The surface this antibody Fv covered was mostly helical, mixing hydrophobic and charged side chains, with a proline-bearing loop alongside. It belonged to a YCII-related domain-containing protein from Pleosporomycetidae.

Our target was: MASTSAAPLQEWLVIVPDHSGVLHKRLAARPKHLEGLKADRDDMWLWGGAMLEEPIKEGDTNPPKMAGSACLIGAKTREEVVEKLKNDVYVKEGVWNLDEVKIIPFKSALRKAL

Our starting binder was: VH: QVQLQESGPGLVKPSETLSLTCTVSGFSGSDHYDHWVRQAPGKGLEWLGVIIHDLGRIYNTPFTSRLTISVDTSKNQFSLKLSSVTAADTAVYYCARGLSFYPEHWGQGTLVTVSS VL: EIVLTQSPDFQSVTPKEKVTITCRASQSVESYLHWYQQKPDQSPKLLIKHASELESGIPSRFSGSGSGTDFTLTINSLEAEDAATYYCQQFHDLPLTFGQGTKLEIK

The predicted pose of the binder on its target:
Amino acid sequence: MASTSAAPLQEWLVIVPDHSGVLHKRLAARPKHLEGLKADRDDMWLWGGAMLEEPIKEGDTNPPKMAGSACLIGAKTREEVVEKLKNDVYVKEGVWNLDEVKIIPFKSALRKAL
Amino acid sequence: QVQLQESGPGLVKPSETLSLTCTVSGFSGSDHYDHWVRQAPGKGLEWLGVIIHDLGRIYNTPFTSRLTISVDTSKNQFSLKLSSVTAADTAVYYCARGLSFYPEHWGQGTLVTVSS
Amino acid sequence: EIVLTQSPDFQSVTPKEKVTITCRASQSVESYLHWYQQKPDQSPKLLIKHASELESGIPSRFSGSGSGTDFTLTINSLEAEDAATYYCQQFHDLPLTFGQGTKLEIK
């Protein structure tokens, strides 16, 4: 099970806000979204998570108020990143607002788990 | 083939806490939504709440002060506690698992009667 | 809270005929609506996802249609085993709600 490519990928910082008022749609689509990420190349989703409207409060058992996604994508070109985002279930279900997406070439210096 | 099985007491006294456990077998994974739904005798289905493994819990509004849903991932179980029960809480209780807010796999249901 | 109103509440039906059940939402649920079948003394079974998507293993005589506020479950050429109560369920808004049910019995 060797990697099919050793070609250098670029890192792309992606910030994609959700449309307003769609948390329920995000929650509904999230399992399919995560399944899609797990099916992608091992070197595509370098990290990712939900942007929150506010920090998680101690003792709060409600789902966080997610308002978008931030992730680091390994891809050769900006166009490859755009195509990947467009095909995500979060776009099909009206969660991600791609009109407001930021896709920025990135160079990681530090990565640590909290 | 996912299987869900409810367990717990079938008789609960008024003002006490109804407690049920759902055991899930035949599937593993962390991306599922686990629901409790009930059905009073001769009535329709009423959604009680859902636990989303890594995010939290959402309860139907009438139950927010009485309902607790919890999970024990090491046993592949999730549970329901409903406090301060009355005769109105008599129902068949179903656990269910789905990819989202649509329960896909249901347990067989367990009748809980609230009576003195 | 979104109220789902099914019609009819009860219908006596003849085998081999076409049966139509409707579900109306108090506000738009787009296509976030499911249909379940519940046979006597059994748990509900998912039939139709997202208004029109047939669940795996469900006979093709079942179909669903609609979006927004008006939805229809159709059984083409009813079988005796289809005698059951049918529920629509929306997941557009929380709390999740079910319709009151439509009971089908064989004449």

The structures and outcomes you'll hear about were computed, not measured. Numbering runs sequentially along each chain; binder residues carry VH or VL, and all others are the target's. Each design was built on, and compared with, the best so far, which I'll call the template.

Let's begin with VH Asp31→Met + VH Leu55→Tyr + VH Arg57→Leu + VL Tyr32→Glu, whose predicted binding strength seemed far lower than the template's. The original residues had supplied a salt bridge to Lys38, packing against the loop prolines, and hydrogen bonds to Thr61 and Glu93. No reliable pose emerged, so I can't apportion the blame.

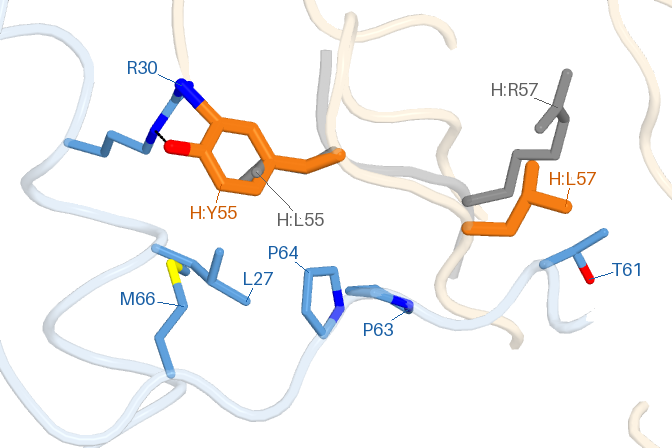
VH Leu55→Tyr + VH Arg57→Leu near Arg30, Thr61 and Pro63, with old side chains gray, new ones orange and target residues blue. Each close-up shows one of several predicted models, with close polar atoms joined by dashes; some don't hold up in repeat predictions, and the text doesn't count them.

The binder with VH Leu99→Val was expected to bind less avidly than the template. Both side chains only grazed Pro31. Elsewhere, VL His92 gained packing against His24, but VH Leu55 let go of Pro63 and Pro64, suggesting an indirect cost.

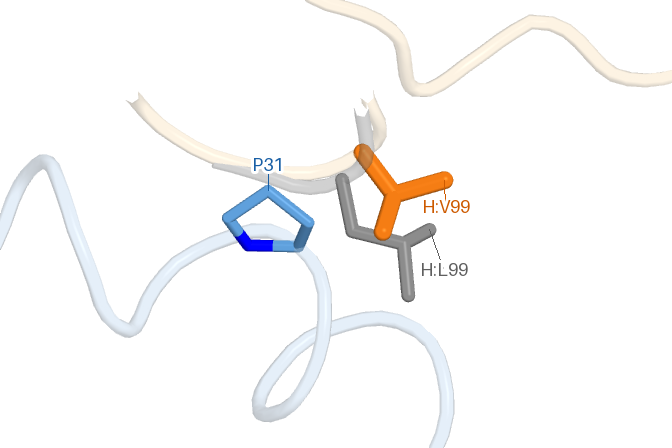
VH Leu99→Val beside Pro31.

Modelled binding after VL Glu30→Thr was, tentatively, reduced. Glutamate had formed a salt bridge with Lys25, whereas the shorter, neutral threonine found no lasting partner. That charge pair probably mattered, although VH Asp54 also lost its bridge to Arg30, and VH Leu55 its contact with Pro63.

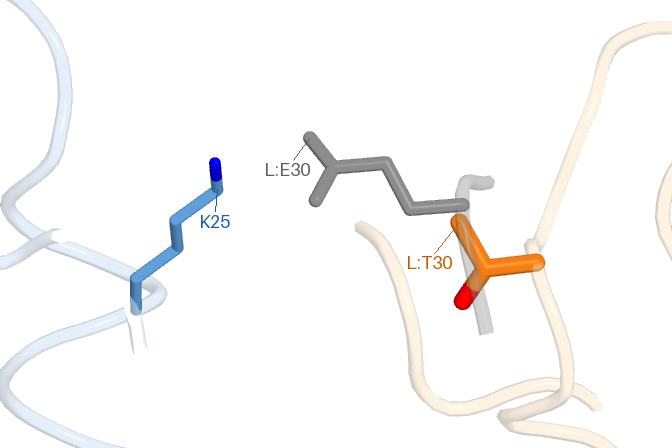
VL Glu30→Thr beside Lys25.

Predicted affinity after VH Ile58→Leu stood below the template's. Both isomers rested against Pro63, so the contacts didn't explain the drop. Perhaps isoleucine's branching near the backbone fitted better.

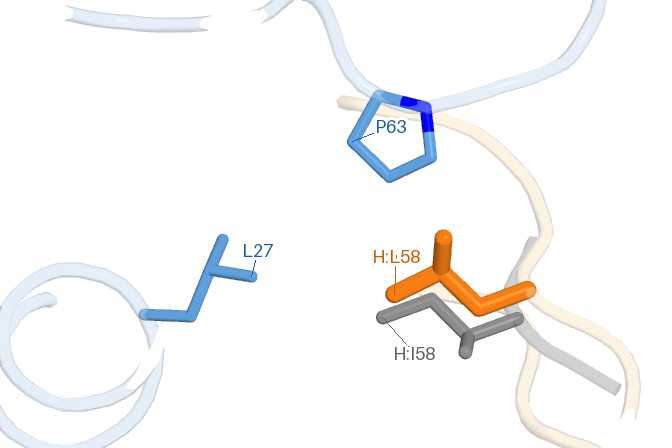
VH Ile58→Leu with Leu27 and Pro63.

VH Asp31→Phe + VH Leu55→Val + VH Ser100→Leu + VL His92→Tyr was predicted to make a far looser binder. The little VH Ser100 had hydrogen-bonded to the backbone of Ala28, which a leucine side chain cannot do. With four replacements and no trustworthy pose, that remained just one possible cause.

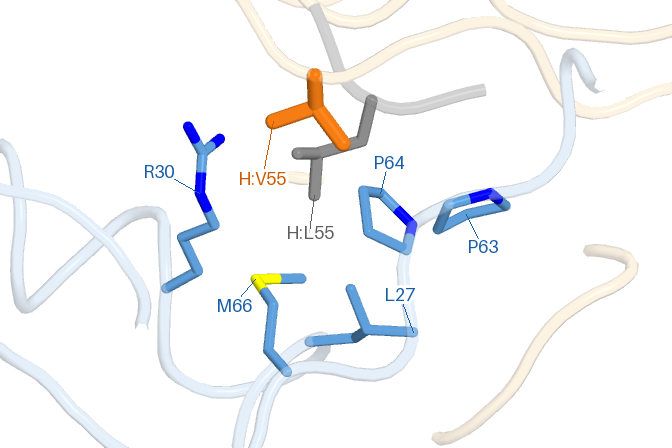
VH Leu55→Val near Arg30, Pro63 and Pro64.

Computed binding strength for VH Ile58→Trp + VL Phe91→Ala + VL His92→Ser + VL Asp93→Tyr seemed far below the template's. VH Ile58 had met Pro63, while the VL stretch had reached Ala28 and His24. The new binder couldn't be placed confidently; adding bulk at one site while reshaping another may have spoiled the fit.

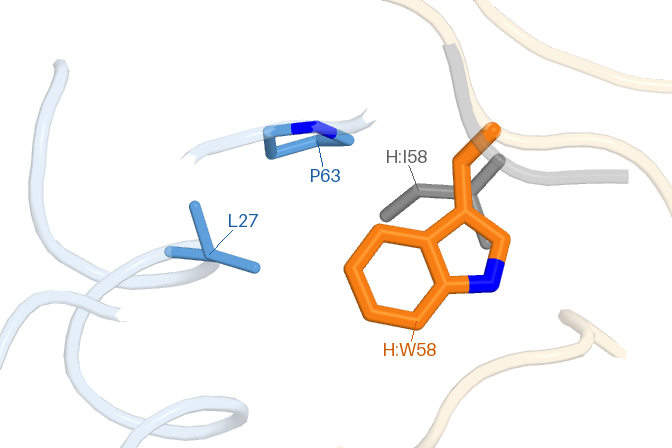
VH Ile58→Trp with Leu27 and Pro63.

With VH Asp54→Thr, the binder was expected to hold the target less avidly than the template did. The salt bridge to Arg30 dwindled to a glancing touch. VH Asp31 picked up a bridge to that arginine, apparently without making up the loss.

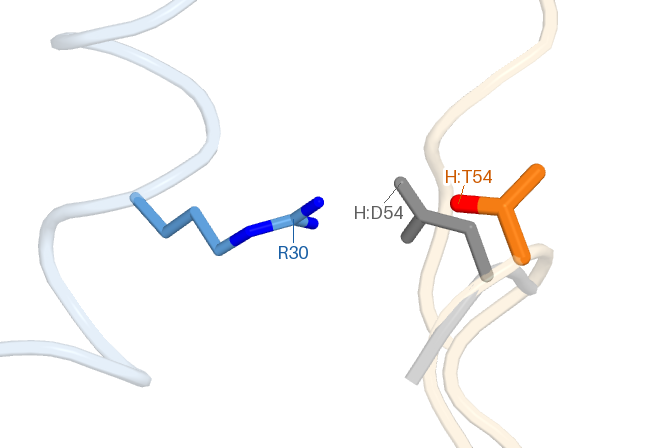
VH Asp54→Thr beside Arg30.

Predicted binding after VH His32→Tyr + VH Leu55→Ile + VH Tyr102→Asp + VL His92→Gly was tentatively improved, and this became the template. VH Ile55 kept Arg30 and Pro63 but traded Pro64 for Met66, while VH Ile52 settled against Leu27. That hydrophobic packing may have outweighed losing the VH Asp54 salt bridge and the backbone hydrogen bond from VL position 92 to His24. VH positions 32 and 102 made no sustained contact before or after, and no replacement could be credited alone.

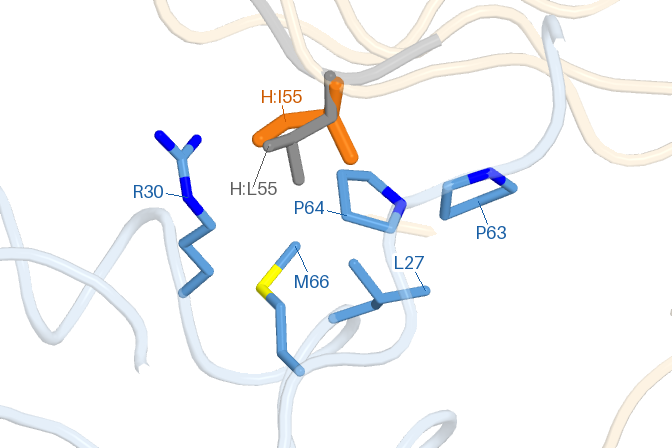
VH Leu55→Ile among Leu27, Arg30, Pro63, Pro64 and Met66.

Computed affinity after VH Ile55→Thr + VH Leu99→Ile + VL Tyr32→Trp + VL Gly92→Gln stood far below the new template's. Without a dependable pose, I can only suggest reasons: threonine brought polarity to the position facing Pro63 and Met66, and tryptophan displaced the tyrosine that had hydrogen-bonded to Glu93.

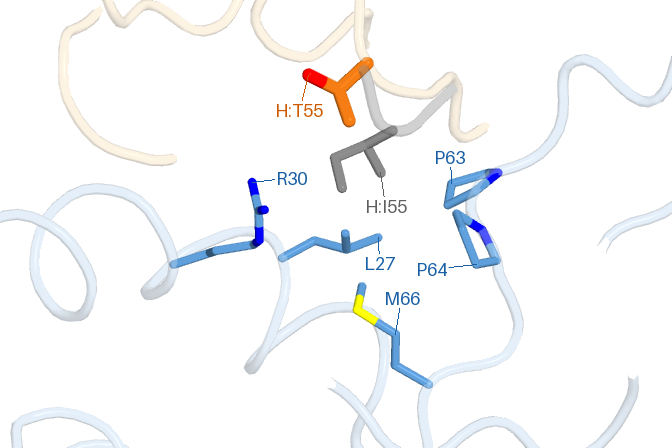
VH Ile55→Thr near Arg30, Pro63 and Met66.

VH Ile55→Met + VH Ser100→Tyr likely made a far looser binder, by prediction. The old pair had engaged Arg30, Pro63, Met66 and the Ala28 backbone; the new contacts were uncertain. Tyrosine may have crowded the helix, or flexible methionine may have packed less well.

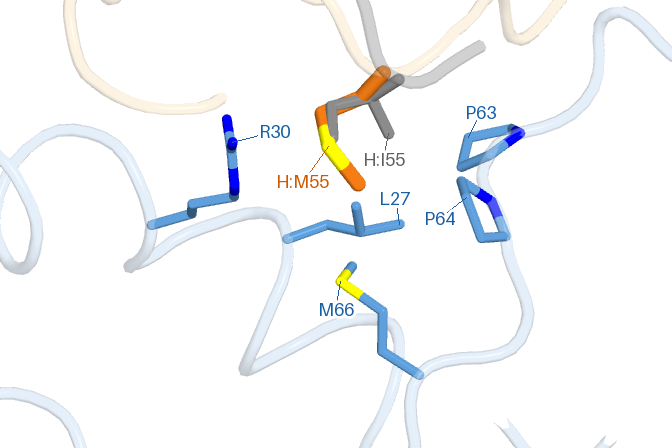
VH Ile55→Met near Arg30, Pro63 and Met66.

Modelled binding strength for VH Ile55→Glu + VH Ile58→Leu seemed far lower than the template's. Notice that glutamate did form a salt bridge with Arg30, but it gave up Pro63 and Met66. The charge pair was apparently a poor exchange for hydrophobic packing. VH Leu58 still met Pro63, though its earlier showing suggested it shared the blame.

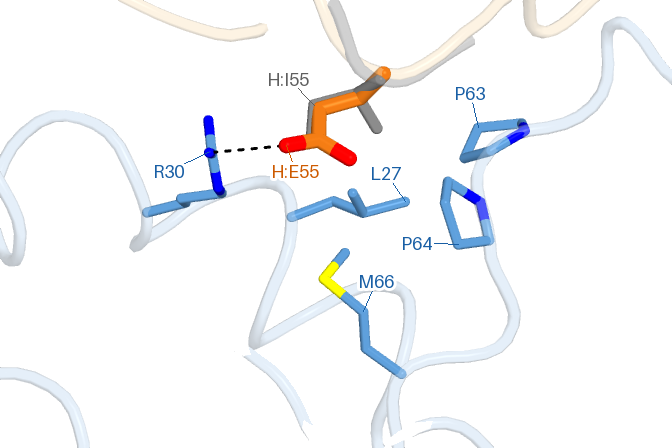
VH Ile55→Glu with Arg30, Pro63 and Met66.

The binder with VH Ile52→Lys + VH Ile55→Val was expected to bind far less avidly than the template. VH Ile52 had leaned on Leu27, an unpromising neighbour for a charge, and valine offered less reach toward Pro63 and Met66. Either could have hurt, but no convincing pose emerged.

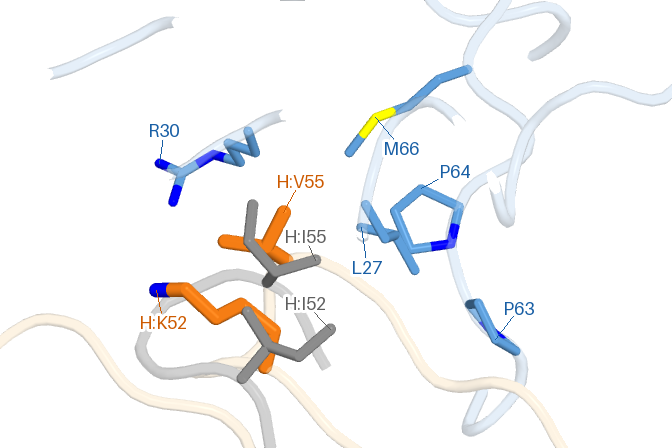
VH Ile52→Lys + VH Ile55→Val near Leu27, Arg30, Pro63 and Met66.

Computed binding after VL Phe91→Tyr was, tentatively, about unchanged, so the template stayed. In this background neither ring held a steady contact, which plausibly left the extra hydroxyl with little to do.

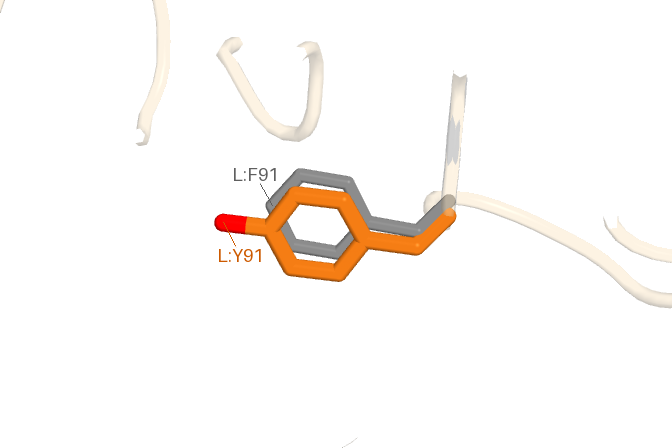
VL Phe91→Tyr, with no target residue near enough to draw.

Predicted affinity after VH Asp31→Phe + VL Ala51→Thr stood above the template's, and both replacements were carried forward. Aspartate had bridged to Lys38; phenylalanine instead lay across Pro31, Leu34, Glu35 and Lys38. Remember that even charged side chains have carbon stems a ring can cover. VH Ser30 also gained a hydrogen bond to Lys38, and VL Phe91 regained Ala28. VL position 51 had no stable contact either way, making the ring the likelier contributor, though it was never tested alone.

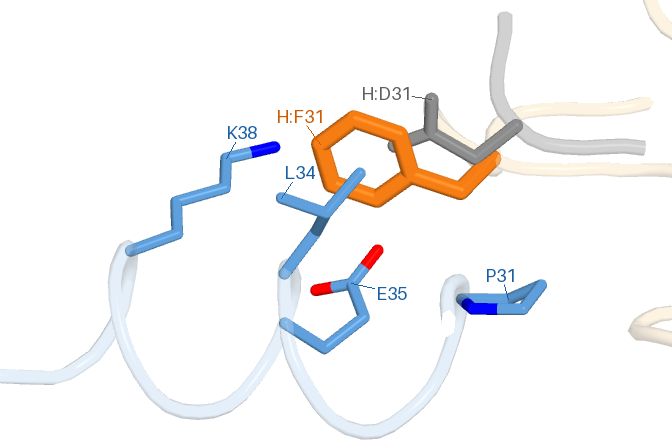
VH Asp31→Phe with Pro31, Leu34, Glu35 and Lys38.

VL Val29→Ile was predicted to make a tighter binder, which became the template. Neither residue consistently touched the target, so the contacts offered no explanation. The extra carbon may have helped support the loop bearing VL Glu30 and VL Tyr32.

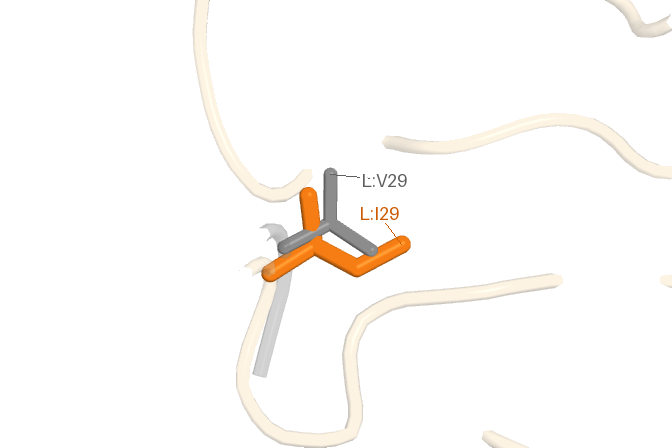
VL Val29→Ile, with no target residue close enough to show.

Computed binding strength for VH Phe31→Asp + VH Ser100→Leu + VL Glu30→Gly + VL Gly92→Tyr seemed far lower than the template's. The replaced residues had provided aromatic packing along the helix, the Lys25 salt bridge, and hydrogen bonds to Ala28 and, once again, His24. Disturbing them together was probably too much, although the new pose was unresolved.

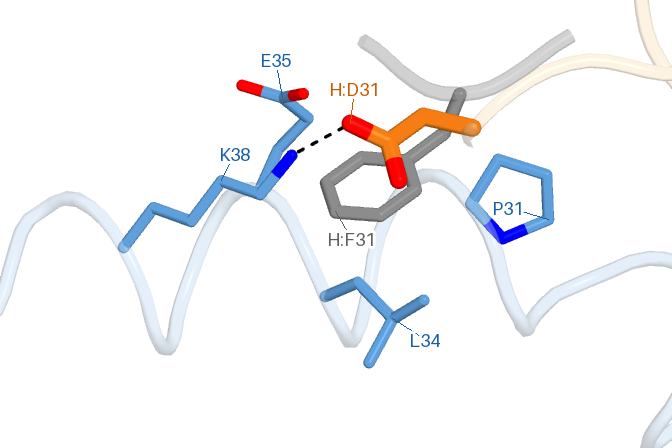
VH Phe31→Asp with Pro31, Leu34, Glu35 and Lys38.

With VH Phe31→Lys + VH Ile55→Trp + VH Arg57→Gln + VH Phe101→Ile, the binder was expected to bind far less avidly than the template. The two rings had covered helix residues from Leu27 to Glu35, while the other two residues had held the loop. Lost aromatic surface or tryptophan's bulk could have been responsible, but there was no reliable structure to consult.

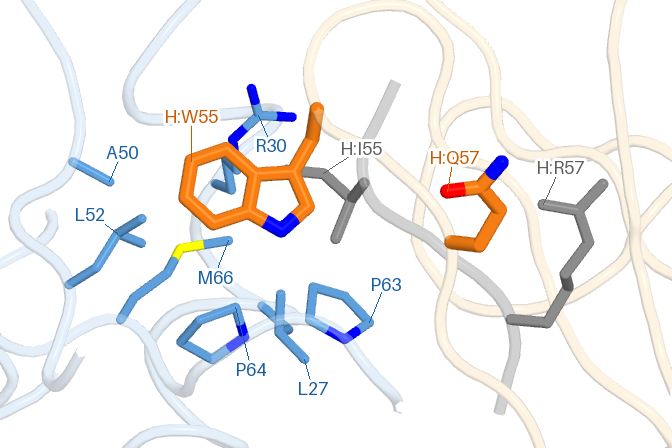
VH Ile55→Trp + VH Arg57→Gln near Arg30, Pro63, Pro64 and Met66.

Modelled binding after VH Tyr33→Phe + VL Tyr32→Ile was tentatively reduced. VH Phe33 kept Pro31 but lost both the packing against Leu27 and the hydrogen bond to its backbone. VL Ile32 gave up Lys25 and Glu93, and VL Leu94 lost His24. New packing by VH Phe31 against Lys38 and VH Ile52 against Leu27 apparently didn't compensate.

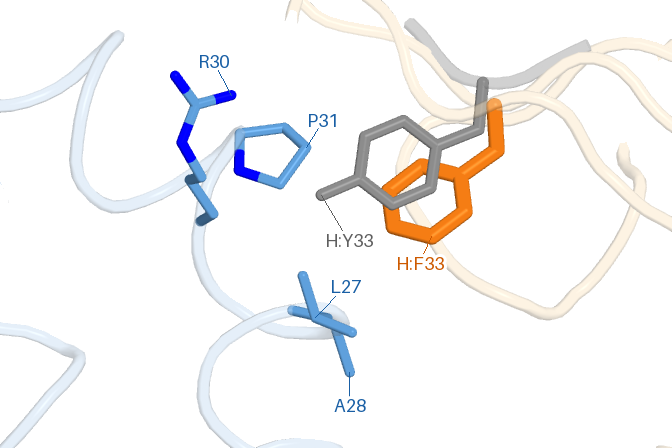
VH Tyr33→Phe with Leu27, Ala28, Arg30 and Pro31.

So the best design carried VH Asp31→Phe + VH His32→Tyr + VH Leu55→Ile + VH Tyr102→Asp + VL Val29→Ile + VL Ala51→Thr + VL His92→Gly. It was predicted to bind far better than the starting binder, with a confidently modelled interface that again included the bridge from VH Asp54 to Arg30.

Its sequence was: VH: QVQLQESGPGLVKPSETLSLTCTVSGFSGSFYYDHWVRQAPGKGLEWLGVIIHDIGRIYNTPFTSRLTISVDTSKNQFSLKLSSVTAADTAVYYCARGLSFDPEHWGQGTLVTVSS VL: EIVLTQSPDFQSVTPKEKVTITCRASQSIESYLHWYQQKPDQSPKLLIKHTSELESGIPSRFSGSGSGTDFTLTINSLEAEDAATYYCQQFGDLPLTFGQGTKLEIK

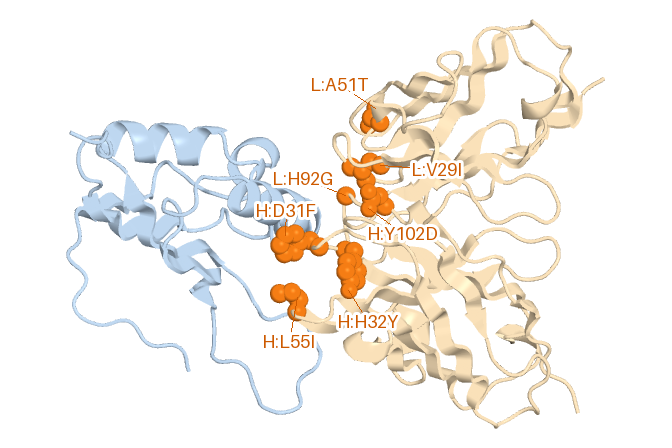
The whole final complex, with the target pale blue, the binder pale orange and side chains differing from the start as orange spheres.

What, then, did this target want? The predictions favored hydrophobic cover: an aromatic ring at VH 31 over Pro31 and Leu34, and isoleucines at VH 55 and VH 58 against Pro63, with VH Phe101 retained over Leu27 and Ala28. Around these, they favored acidic side chains at VH 54 and VL 30, facing Arg30 and Lys25, and hydrogen bonds from VH Tyr33, VL Tyr32 and the small VH Ser100. Away from firm contact, they preferred isoleucine to valine at VL 29, and leucine to valine at VH 99.

They argued against neutralizing those two acids and, less certainly because these replacements came in groups, against enlarging VH 100, charging VH 52, or putting polar or bulky aromatic residues at VH 55. Above all, they suggested being wary of any new salt bridge that cost hydrophobic packing.